Scientist: How does a nanobody grip a patch of aromatic rings and leucines bordered by both positive and negative charges? That is the problem posed by this winged helix-turn-helix domain-containing protein from Parabacteroides.

The target sequence is: MLKVLSPKDFKLLYQLSEPLNQPVSREKLFQEIWEGKEAHDSLNNSISRLRKLLERDTTLSIDAVKGVGYILQKKTYSPHRN

The starting nanobody is: EVQVVESGGGLVQPGGSLRLSCAASGFSPGEPILLMGWYRQAPGNQHERVAIILIKGLTIYPDSVKGRFTISRDNAKNTGYLQMNSLKSEDTAVYYCATASFKSEDELVDYWGQGTQVTVSS

Backbone model:
């Protein structure tokens, strides 16, 4: 499982997790991970690999935010409606 | 030389608890362990990831262990832990600790322990 993560895959997971539940723009991801190059195919492939990493944890998801980038969401349980 | 050593395995009855430890040593002072994880394999089965924790605290669990297993880490000691509660016979496996760190900007390296046996049997 850990062997499937490239350096860029890990950097992507880190960027999306800081912070959770907030969109991260494609422009920022390109700046931080691909030296500002518009590496759309590489980003798409990396997102796909991260989704597979997370697929068995249904409290986590990576969603595209149209026109912006990606968001890593972690669902939280709120028992206020007992 | 980097070493990863698991401990804490053993024999336990269904419903019992075990705590596994993962002691990582030999890392350079400037090479933090970015990710620690626990992985298991039972005879005749595929390897299964059971928990990951990132250096900043994000945890990832498959639903099969969520609520029963808790991963944690002590960054000062480079040590990780897996608290396993409400153990079931299907949790019987060899449990491996794995770590990941950057050896250079573009080189992510993982280190694995040799495993510790967990047996859940009545």
């Amino acid at each position: 499982m850990l062997k499937v993560l490239s350096p860029k895959d890990f950097k992507l997971l880190y960027q999306l997790s800081e912070p959770l539940n907030q969109p991260v723009s494609r422009e920022k991801l390109f700046q931080e991970i691909w030296e500002g190059k518009e590496a759309h195919d590489s980003l798409n492939n990396s997102i796909s690999r991260l989704r597979k990493l997370l697929e068995r944890d249904t409290t986590l998801s990576i969603d595209a935010v149209k026109g912006v980038g990606y968001i890593l969401q972690k669902k939280t349980y709120s028992p206020h409606r007992n | 030389e980097v070493q990863v050593v698991e401990s804490g395995g053993g024999l336990v009855q269904p419903g019992g608890s075990l705590r596994l430890s993962c002691a990582a040593s030999g890392f350079s002072p400037g090479e933090p362990i970015l990710l620690m994880g626990w992985y298991r394999q039972a005879p005749g089965n595929q390897h299964e990831r059971v928990a990951i924790i990132l250096i900043k605290g994000l945890t990832i669990y498959p639903d099969s262990v969520k609520g029963r297993f808790t991963i944690s880490r002590d960054n000062a000691k480079n040590t990780g832990y897996l608290q396993m509660n409400s153990l079931k016979s299907e949790d019987t496996a060899v449990y491996y600790c794995a770590t990941a760190s950057f050896k250079s900007e573009d080189e992510l390296v993982d280190y694995w322990g040799q495993g510790t046996q967990v047996t859940v049997s009545s």

Colleague: All structures and binding effects here are a model's presumably sensible guesses, not measurements. Numbering runs sequentially along each chain rather than by an antibody scheme, and substitutions are always in the binder.

Scientist: In CDR2, Lys56 lies against target Tyr14 and forms a salt bridge with Glu18. Is lysine 56 to histidine an improvement over the starting design?

Colleague: Yes, a predicted improvement, making it the current lead. His56 touches both residues and hydrogen-bonds to target Ser17, while binder Leu58 gains contact with target Leu13 and Ser17. The compact ring probably fits this helix more closely.

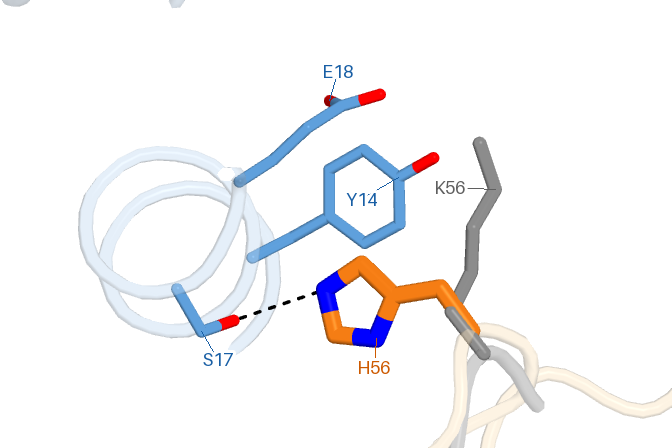
Lysine 56 to histidine beside target Tyr14, Ser17 and Glu18, with the old side chain gray, the new orange and the target blue. Each close-up shows one of several predicted models, with close polar atoms joined by dashes; the text follows the consensus of the predictions, so the two can differ.

Scientist: In CDR3, Glu105 hydrogen-bonds through its backbone to target Lys11 and sits near the similarly charged target Glu35. Would glutamate 105 to aspartate make binding worse or better?

Colleague: Neither, as modelled, so the lead stands. Asp105 is no longer close to Glu35, but keeps the backbone bond, which presumably depends little on side-chain length.

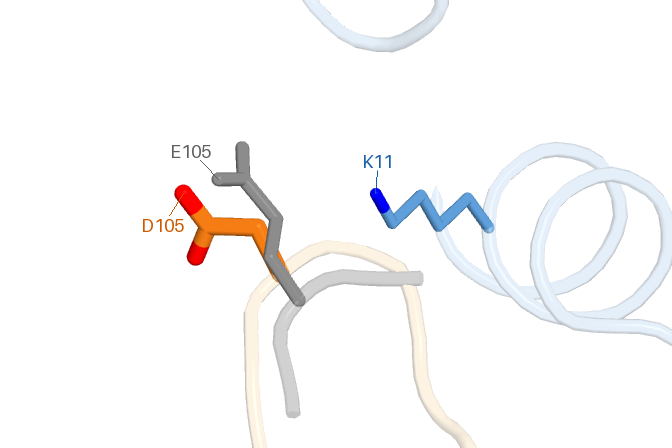
Glutamate 105 to aspartate beside target Lys11.

Scientist: Leu34 in CDR1 touches target Phe10, and Phe102 in CDR3 covers target Pro7, Phe10 and Lys11. Does the variant with leucine 34 to tyrosine and phenylalanine 102 to isoleucine bind more tightly?

Colleague: No, less tightly, by prediction. Tyr34 adds target Tyr14, but Ile102 retains only Lys11, and binder Glu105 loses its backbone bond. Reduced cover over Pro7 and Phe10 may matter, though either substitution could be responsible.

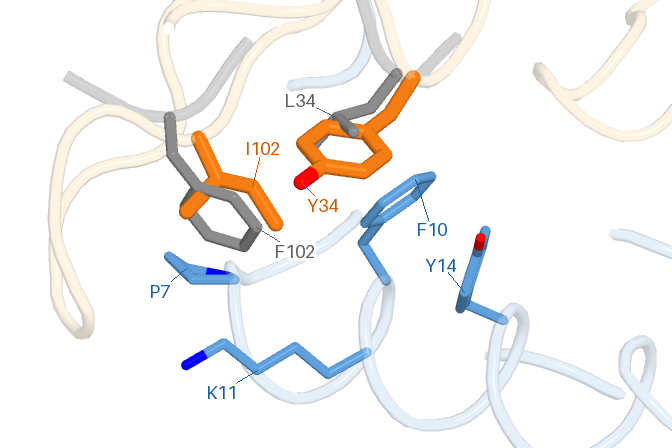
Leucine 34 to tyrosine and phenylalanine 102 to isoleucine beside target Pro7, Phe10, Lys11 and Tyr14.

Scientist: In CDR2, Leu54 meets target Phe10 and Leu13, and Leu58 meets target Leu13, Ser17 and Leu20. Do leucine 54 to tyrosine and leucine 58 to tyrosine make a better binder?

Colleague: No, a far worse one in the prediction, with no reliable placement on the target. Two bulky phenol rings may overcrowd this hydrophobic patch.

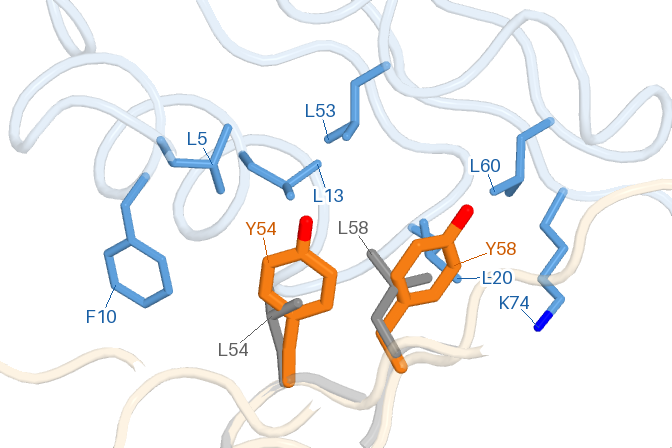
Leucines 54 and 58 to tyrosine, overlaid on the earlier pose, near target Phe10, Leu13 and Leu20.

Scientist: Return to Leu34, against target Phe10, and Glu105, bonded to target Lys11. Is leucine 34 to lysine with glutamate 105 to aspartate an improvement?

Colleague: Yes, a computed improvement, and both carry forward. Lys34 still touches Phe10, while Asp105 adds a salt bridge to Lys11 despite lying near target Glu35. Aspartate alone makes no difference, so Lys34 seems to contribute, by itself or in combination.

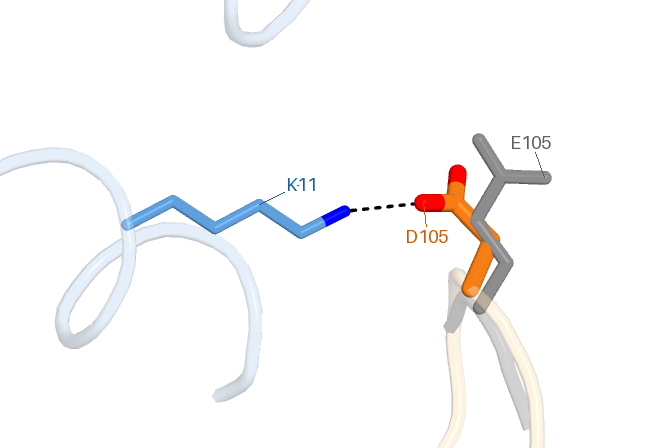
Glutamate 105 to aspartate beside target Lys11.

Scientist: Binder Leu54 rests on target Phe10 and Leu13. Would leucine 54 to isoleucine be worse or better?

Colleague: Neither is expected, and leucine stays. Isoleucine keeps both contacts, probably because its size and hydrophobicity are so similar.

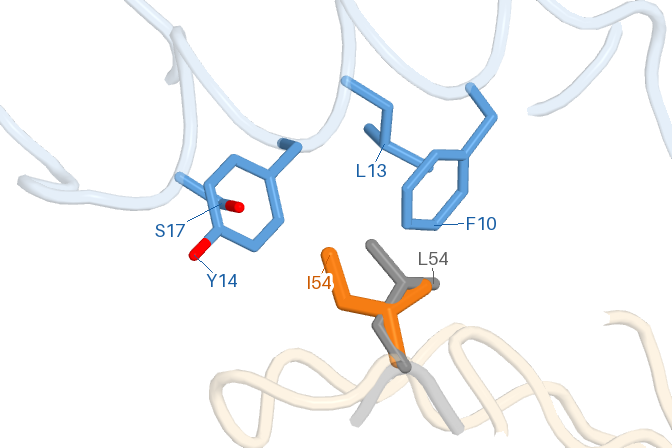
Leucine 54 to isoleucine beside target Phe10, Leu13, Tyr14 and Ser17.

Scientist: His56 touches target Tyr14, Ser17 and Glu18. Does reverting histidine 56 to lysine tighten binding?

Colleague: No, predicted binding weakens. Lysine reaches Tyr14 and Glu18 but loses Ser17 and its hydrogen bond, which suggests that contact matters. A salt bridge from binder Asp106 to target Lys8 also disappears.

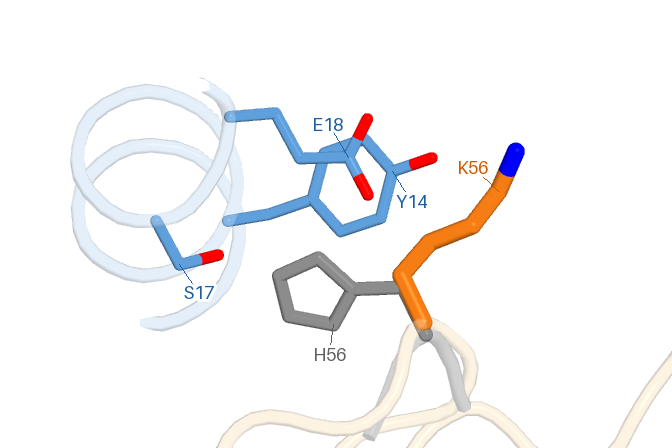
Histidine 56 to lysine beside target Tyr14, Ser17 and Glu18.

Scientist: Ile60 in CDR2 nestles against the target's Leu54, Asp57 and Leu60. Does isoleucine 60 to arginine make a better binder?

Colleague: No, a much worse one is predicted, with no trustworthy bound arrangement. A long, charged side chain probably cannot settle among those leucines, even with an aspartate nearby.

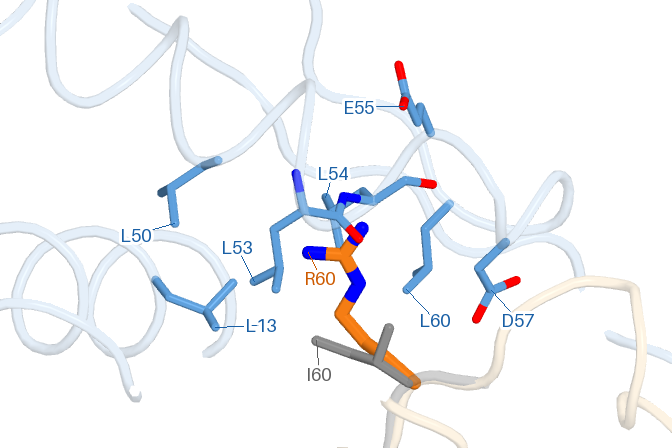
Isoleucine 60 to arginine, overlaid on the earlier pose, near target Leu53, Leu54, Asp57 and Leu60.

Scientist: Asp106 in CDR3 has that salt bridge to target Lys8. Is aspartate 106 to tyrosine an improvement over the current lead?

Colleague: No, it's modelled as on par. Tyr106 hydrogen-bonds to target Glu35 instead. Binder Asp105 loses both its salt bridge and its unfavorable proximity to Glu35, so gains and losses may cancel.

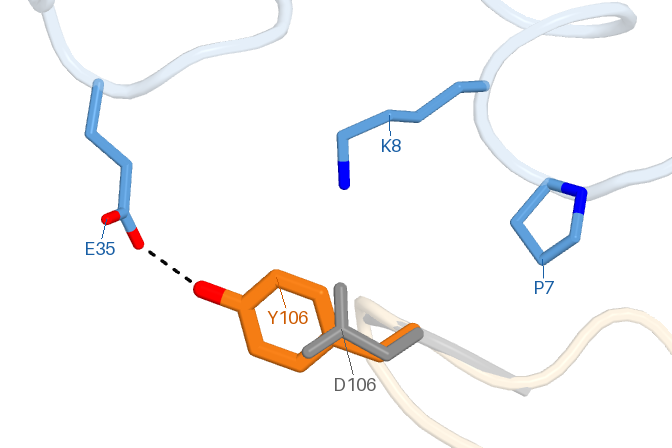
Aspartate 106 to tyrosine beside target Pro7, Lys8 and Glu35.

Scientist: Starting again from Asp106 paired with target Lys8, would aspartate 106 to valine be worse or better?

Colleague: Neither, by prediction, so aspartate remains. Valine only grazes target Pro7, suggesting that the salt bridge is dispensable.

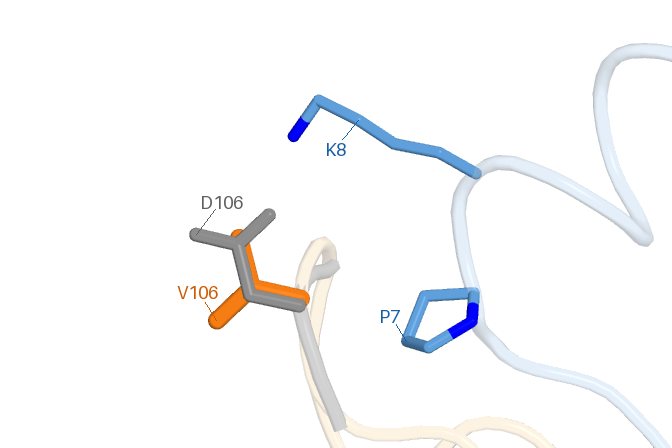
Aspartate 106 to valine beside target Pro7 and Lys8.

Scientist: Back at binder Leu54, against target Phe10 and Leu13, does the leucine 54 to tryptophan variant bind more tightly?

Colleague: No, far less tightly in the model. Tryptophan touches both residues, and binder Asp105 loses its salt bridge. These contacts don't explain so large a drop, though the big ring may strain the fit.

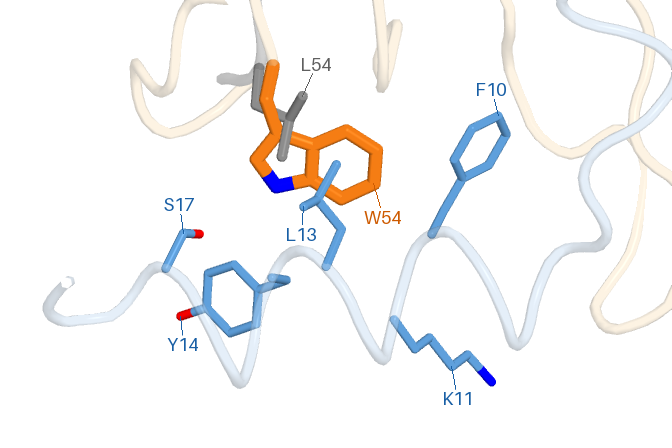
Leucine 54 to tryptophan beside target Phe10, Lys11, Leu13, Tyr14 and Ser17.

Scientist: In CDR3, Phe102 and Leu108 both cover target Pro7 and Phe10, and Phe102 also reaches Lys11. Do phenylalanine 102 to isoleucine and leucine 108 to lysine make a better binder?

Colleague: No, a worse one, as computed. Ile102 keeps Pro7 and Phe10, Lys108 lies along target Leu5, Ser6 and Pro7, and binder Asp105 loses its bonds to Lys11, which pairs with binder Asp106 instead. Thinner hydrophobic cover is a plausible cause, but neither substitution is isolated.

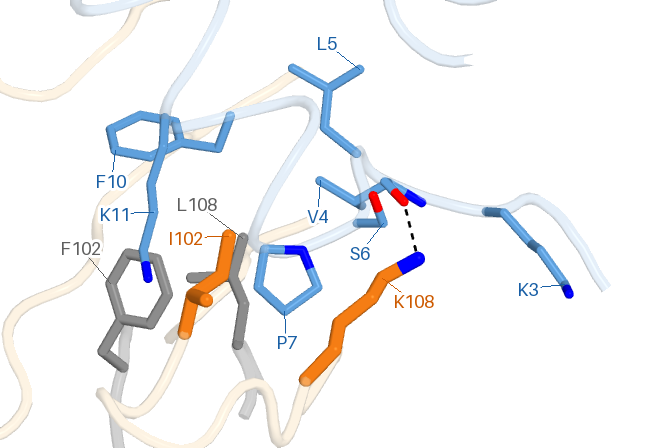
Phenylalanine 102 to isoleucine and leucine 108 to lysine beside target Leu5, Ser6, Pro7, Phe10 and Lys11.

Scientist: Tyr61 in CDR2 hydrogen-bonds through its backbone to target Asp57. Is tyrosine 61 to leucine an improvement?

Colleague: Yes, an expected improvement, and it joins the current lead. The backbone bond persists, binder Pro62 now meets target Arg56, and binder Asp105 is no longer near target Glu35. The benefit may be indirect, through how the neighboring backbone settles.

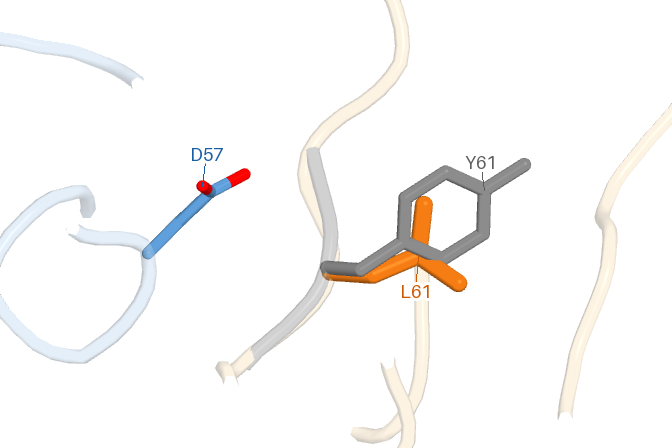
Tyrosine 61 to leucine beside target Asp57.

Scientist: Asp110 in CDR3 touches target Val4 and hydrogen-bonds to its backbone. Would aspartate 110 to tyrosine be worse or better?

Colleague: Neither, in the prediction. Tyrosine still touches Val4 and bonds to the backbone of target Leu5 instead, apparently an even exchange.

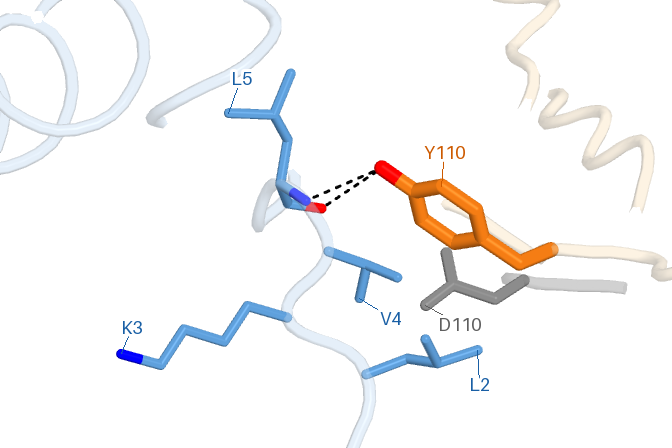
Aspartate 110 to tyrosine beside target Leu2, Lys3, Val4 and Leu5.

Scientist: Lys34 contacts target Phe10, while His56 spans target Tyr14, Ser17 and Glu18. Does reverting lysine 34 to leucine and histidine 56 to lysine tighten binding?

Colleague: No, modelled binding is weaker. Leu34 keeps Phe10, and Lys56 regains its Glu18 salt bridge but loses Ser17. Binder Leu54, Leu58 and Leu108 also lose hydrophobic contacts. This agrees with the single reversion at 56, leaving the share of position 34 uncertain.

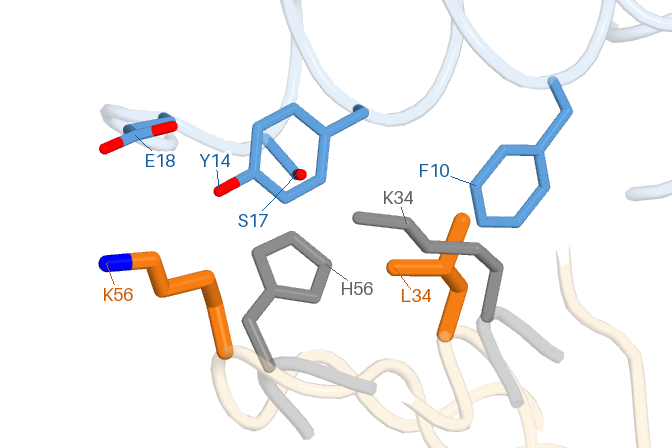
Lysine 34 to leucine and histidine 56 to lysine beside target Phe10, Tyr14, Ser17 and Glu18.

Scientist: With Lys34 still on target Phe10, does lysine 34 to histidine make a better binder?

Colleague: No, it's predicted to be no different. Histidine also rests on Phe10, so a full positive charge seems unnecessary here.

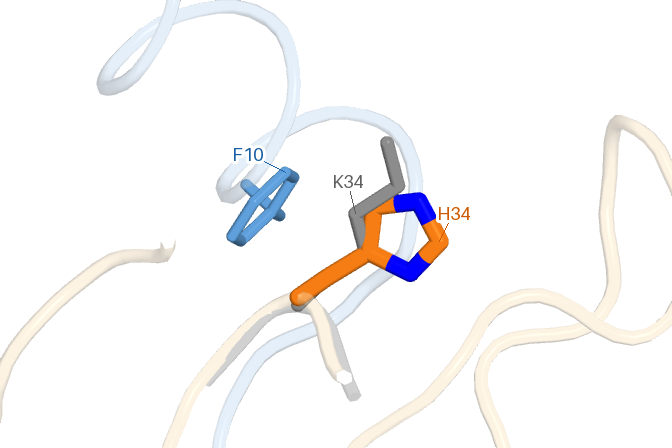
Lysine 34 to histidine beside target Phe10.

Scientist: Asp110 still holds target Val4. Is aspartate 110 to glutamate an improvement?

Colleague: No, it's computed to be on par. Glutamate preserves both the packing and the bond to Val4's backbone, so there appears to be room for its extra length.

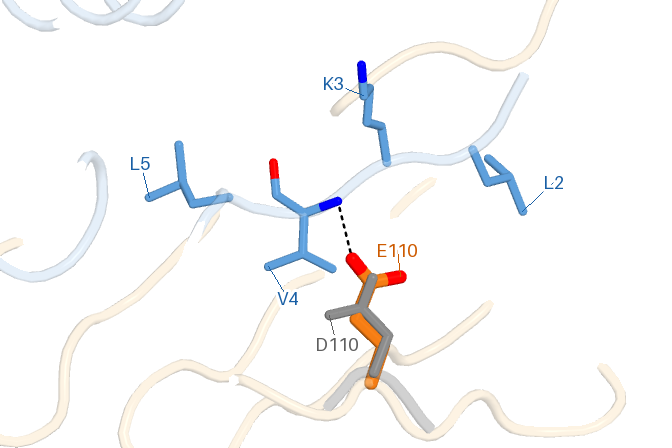
Aspartate 110 to glutamate beside target Leu2, Lys3, Val4 and Leu5.

Scientist: Binder Leu54 touches target Phe10 and Leu13. Leu108 touches target Pro7 and Phe10, with a backbone bond to Lys3. Would leucine 54 to histidine with leucine 108 to valine be worse or better?

Colleague: Worse, by prediction. His54 keeps only Leu13, while Val108 adds target Ser6 but loses the Lys3 bond, and binder Trp112 leaves target Leu2. A polar ring may suit the hydrophobic patch poorly, though valine could share the blame.

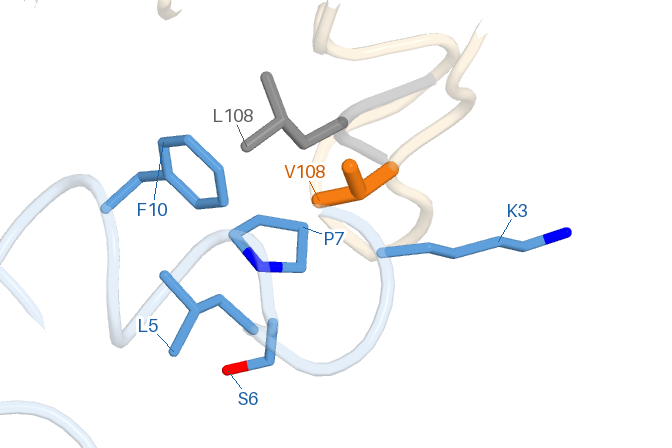
Leucine 108 to valine beside target Lys3, Leu5, Ser6, Pro7 and Phe10.

Scientist: Leu61 has its backbone bond to target Asp57. Does the leucine 61 to threonine variant bind more tightly?

Colleague: No, just as tightly in the model, so leucine stays. The bond survives, but binder Pro62 leaves target Arg56, so that contact alone is unlikely to explain leucine's advantage over tyrosine.

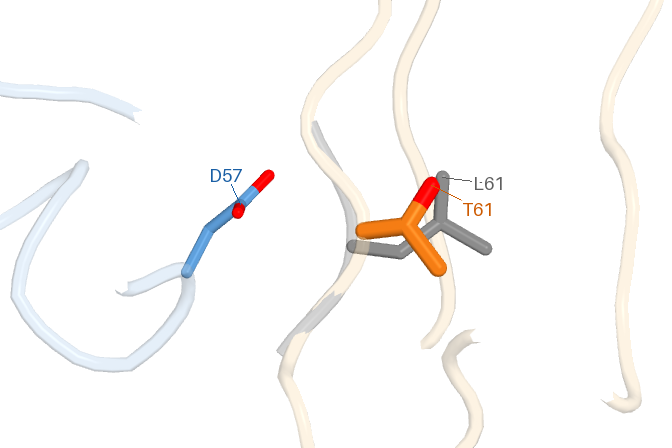
Leucine 61 to threonine beside target Asp57.

Scientist: Which design comes out best overall?

Colleague: The one combining leucine 34 to lysine, lysine 56 to histidine, tyrosine 61 to leucine and glutamate 105 to aspartate. It is predicted to bind far better than the start, with a confidently modelled interface.

Its sequence is: EVQVVESGGGLVQPGGSLRLSCAASGFSPGEPIKLMGWYRQAPGNQHERVAIILIHGLTILPDSVKGRFTISRDNAKNTGYLQMNSLKSEDTAVYYCATASFKSDDELVDYWGQGTQVTVSS

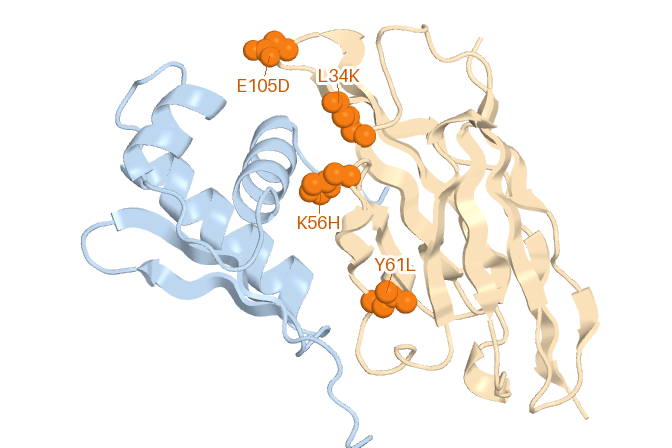
The final complex, with the target pale blue, the binder pale orange and side chains that differ from the start as orange spheres.

Scientist: What does this target want from a binder?

Colleague: The predictions favor a closely fitted hydrophobic center: leucine or isoleucine at binder position 54 against target Phe10 and Leu13, and isoleucine at 60 against the target's leucines. They also favor keeping binder Leu58, Phe102 and Leu108, although that evidence comes only from paired substitutions.

Around this center, they favor histidine over lysine at 56, where it reaches target Ser17, and leucine or threonine over the larger tyrosine at 61. Lysine or histidine at 34 does well alongside Asp105. Binder positions 106 and 110 tolerate quite different side chains, and a salt bridge alone promises no gain.

The predictions argue most strongly against bulk or charge in the center: tryptophan at 54, tyrosines at 54 and 58 together, and arginine at 60.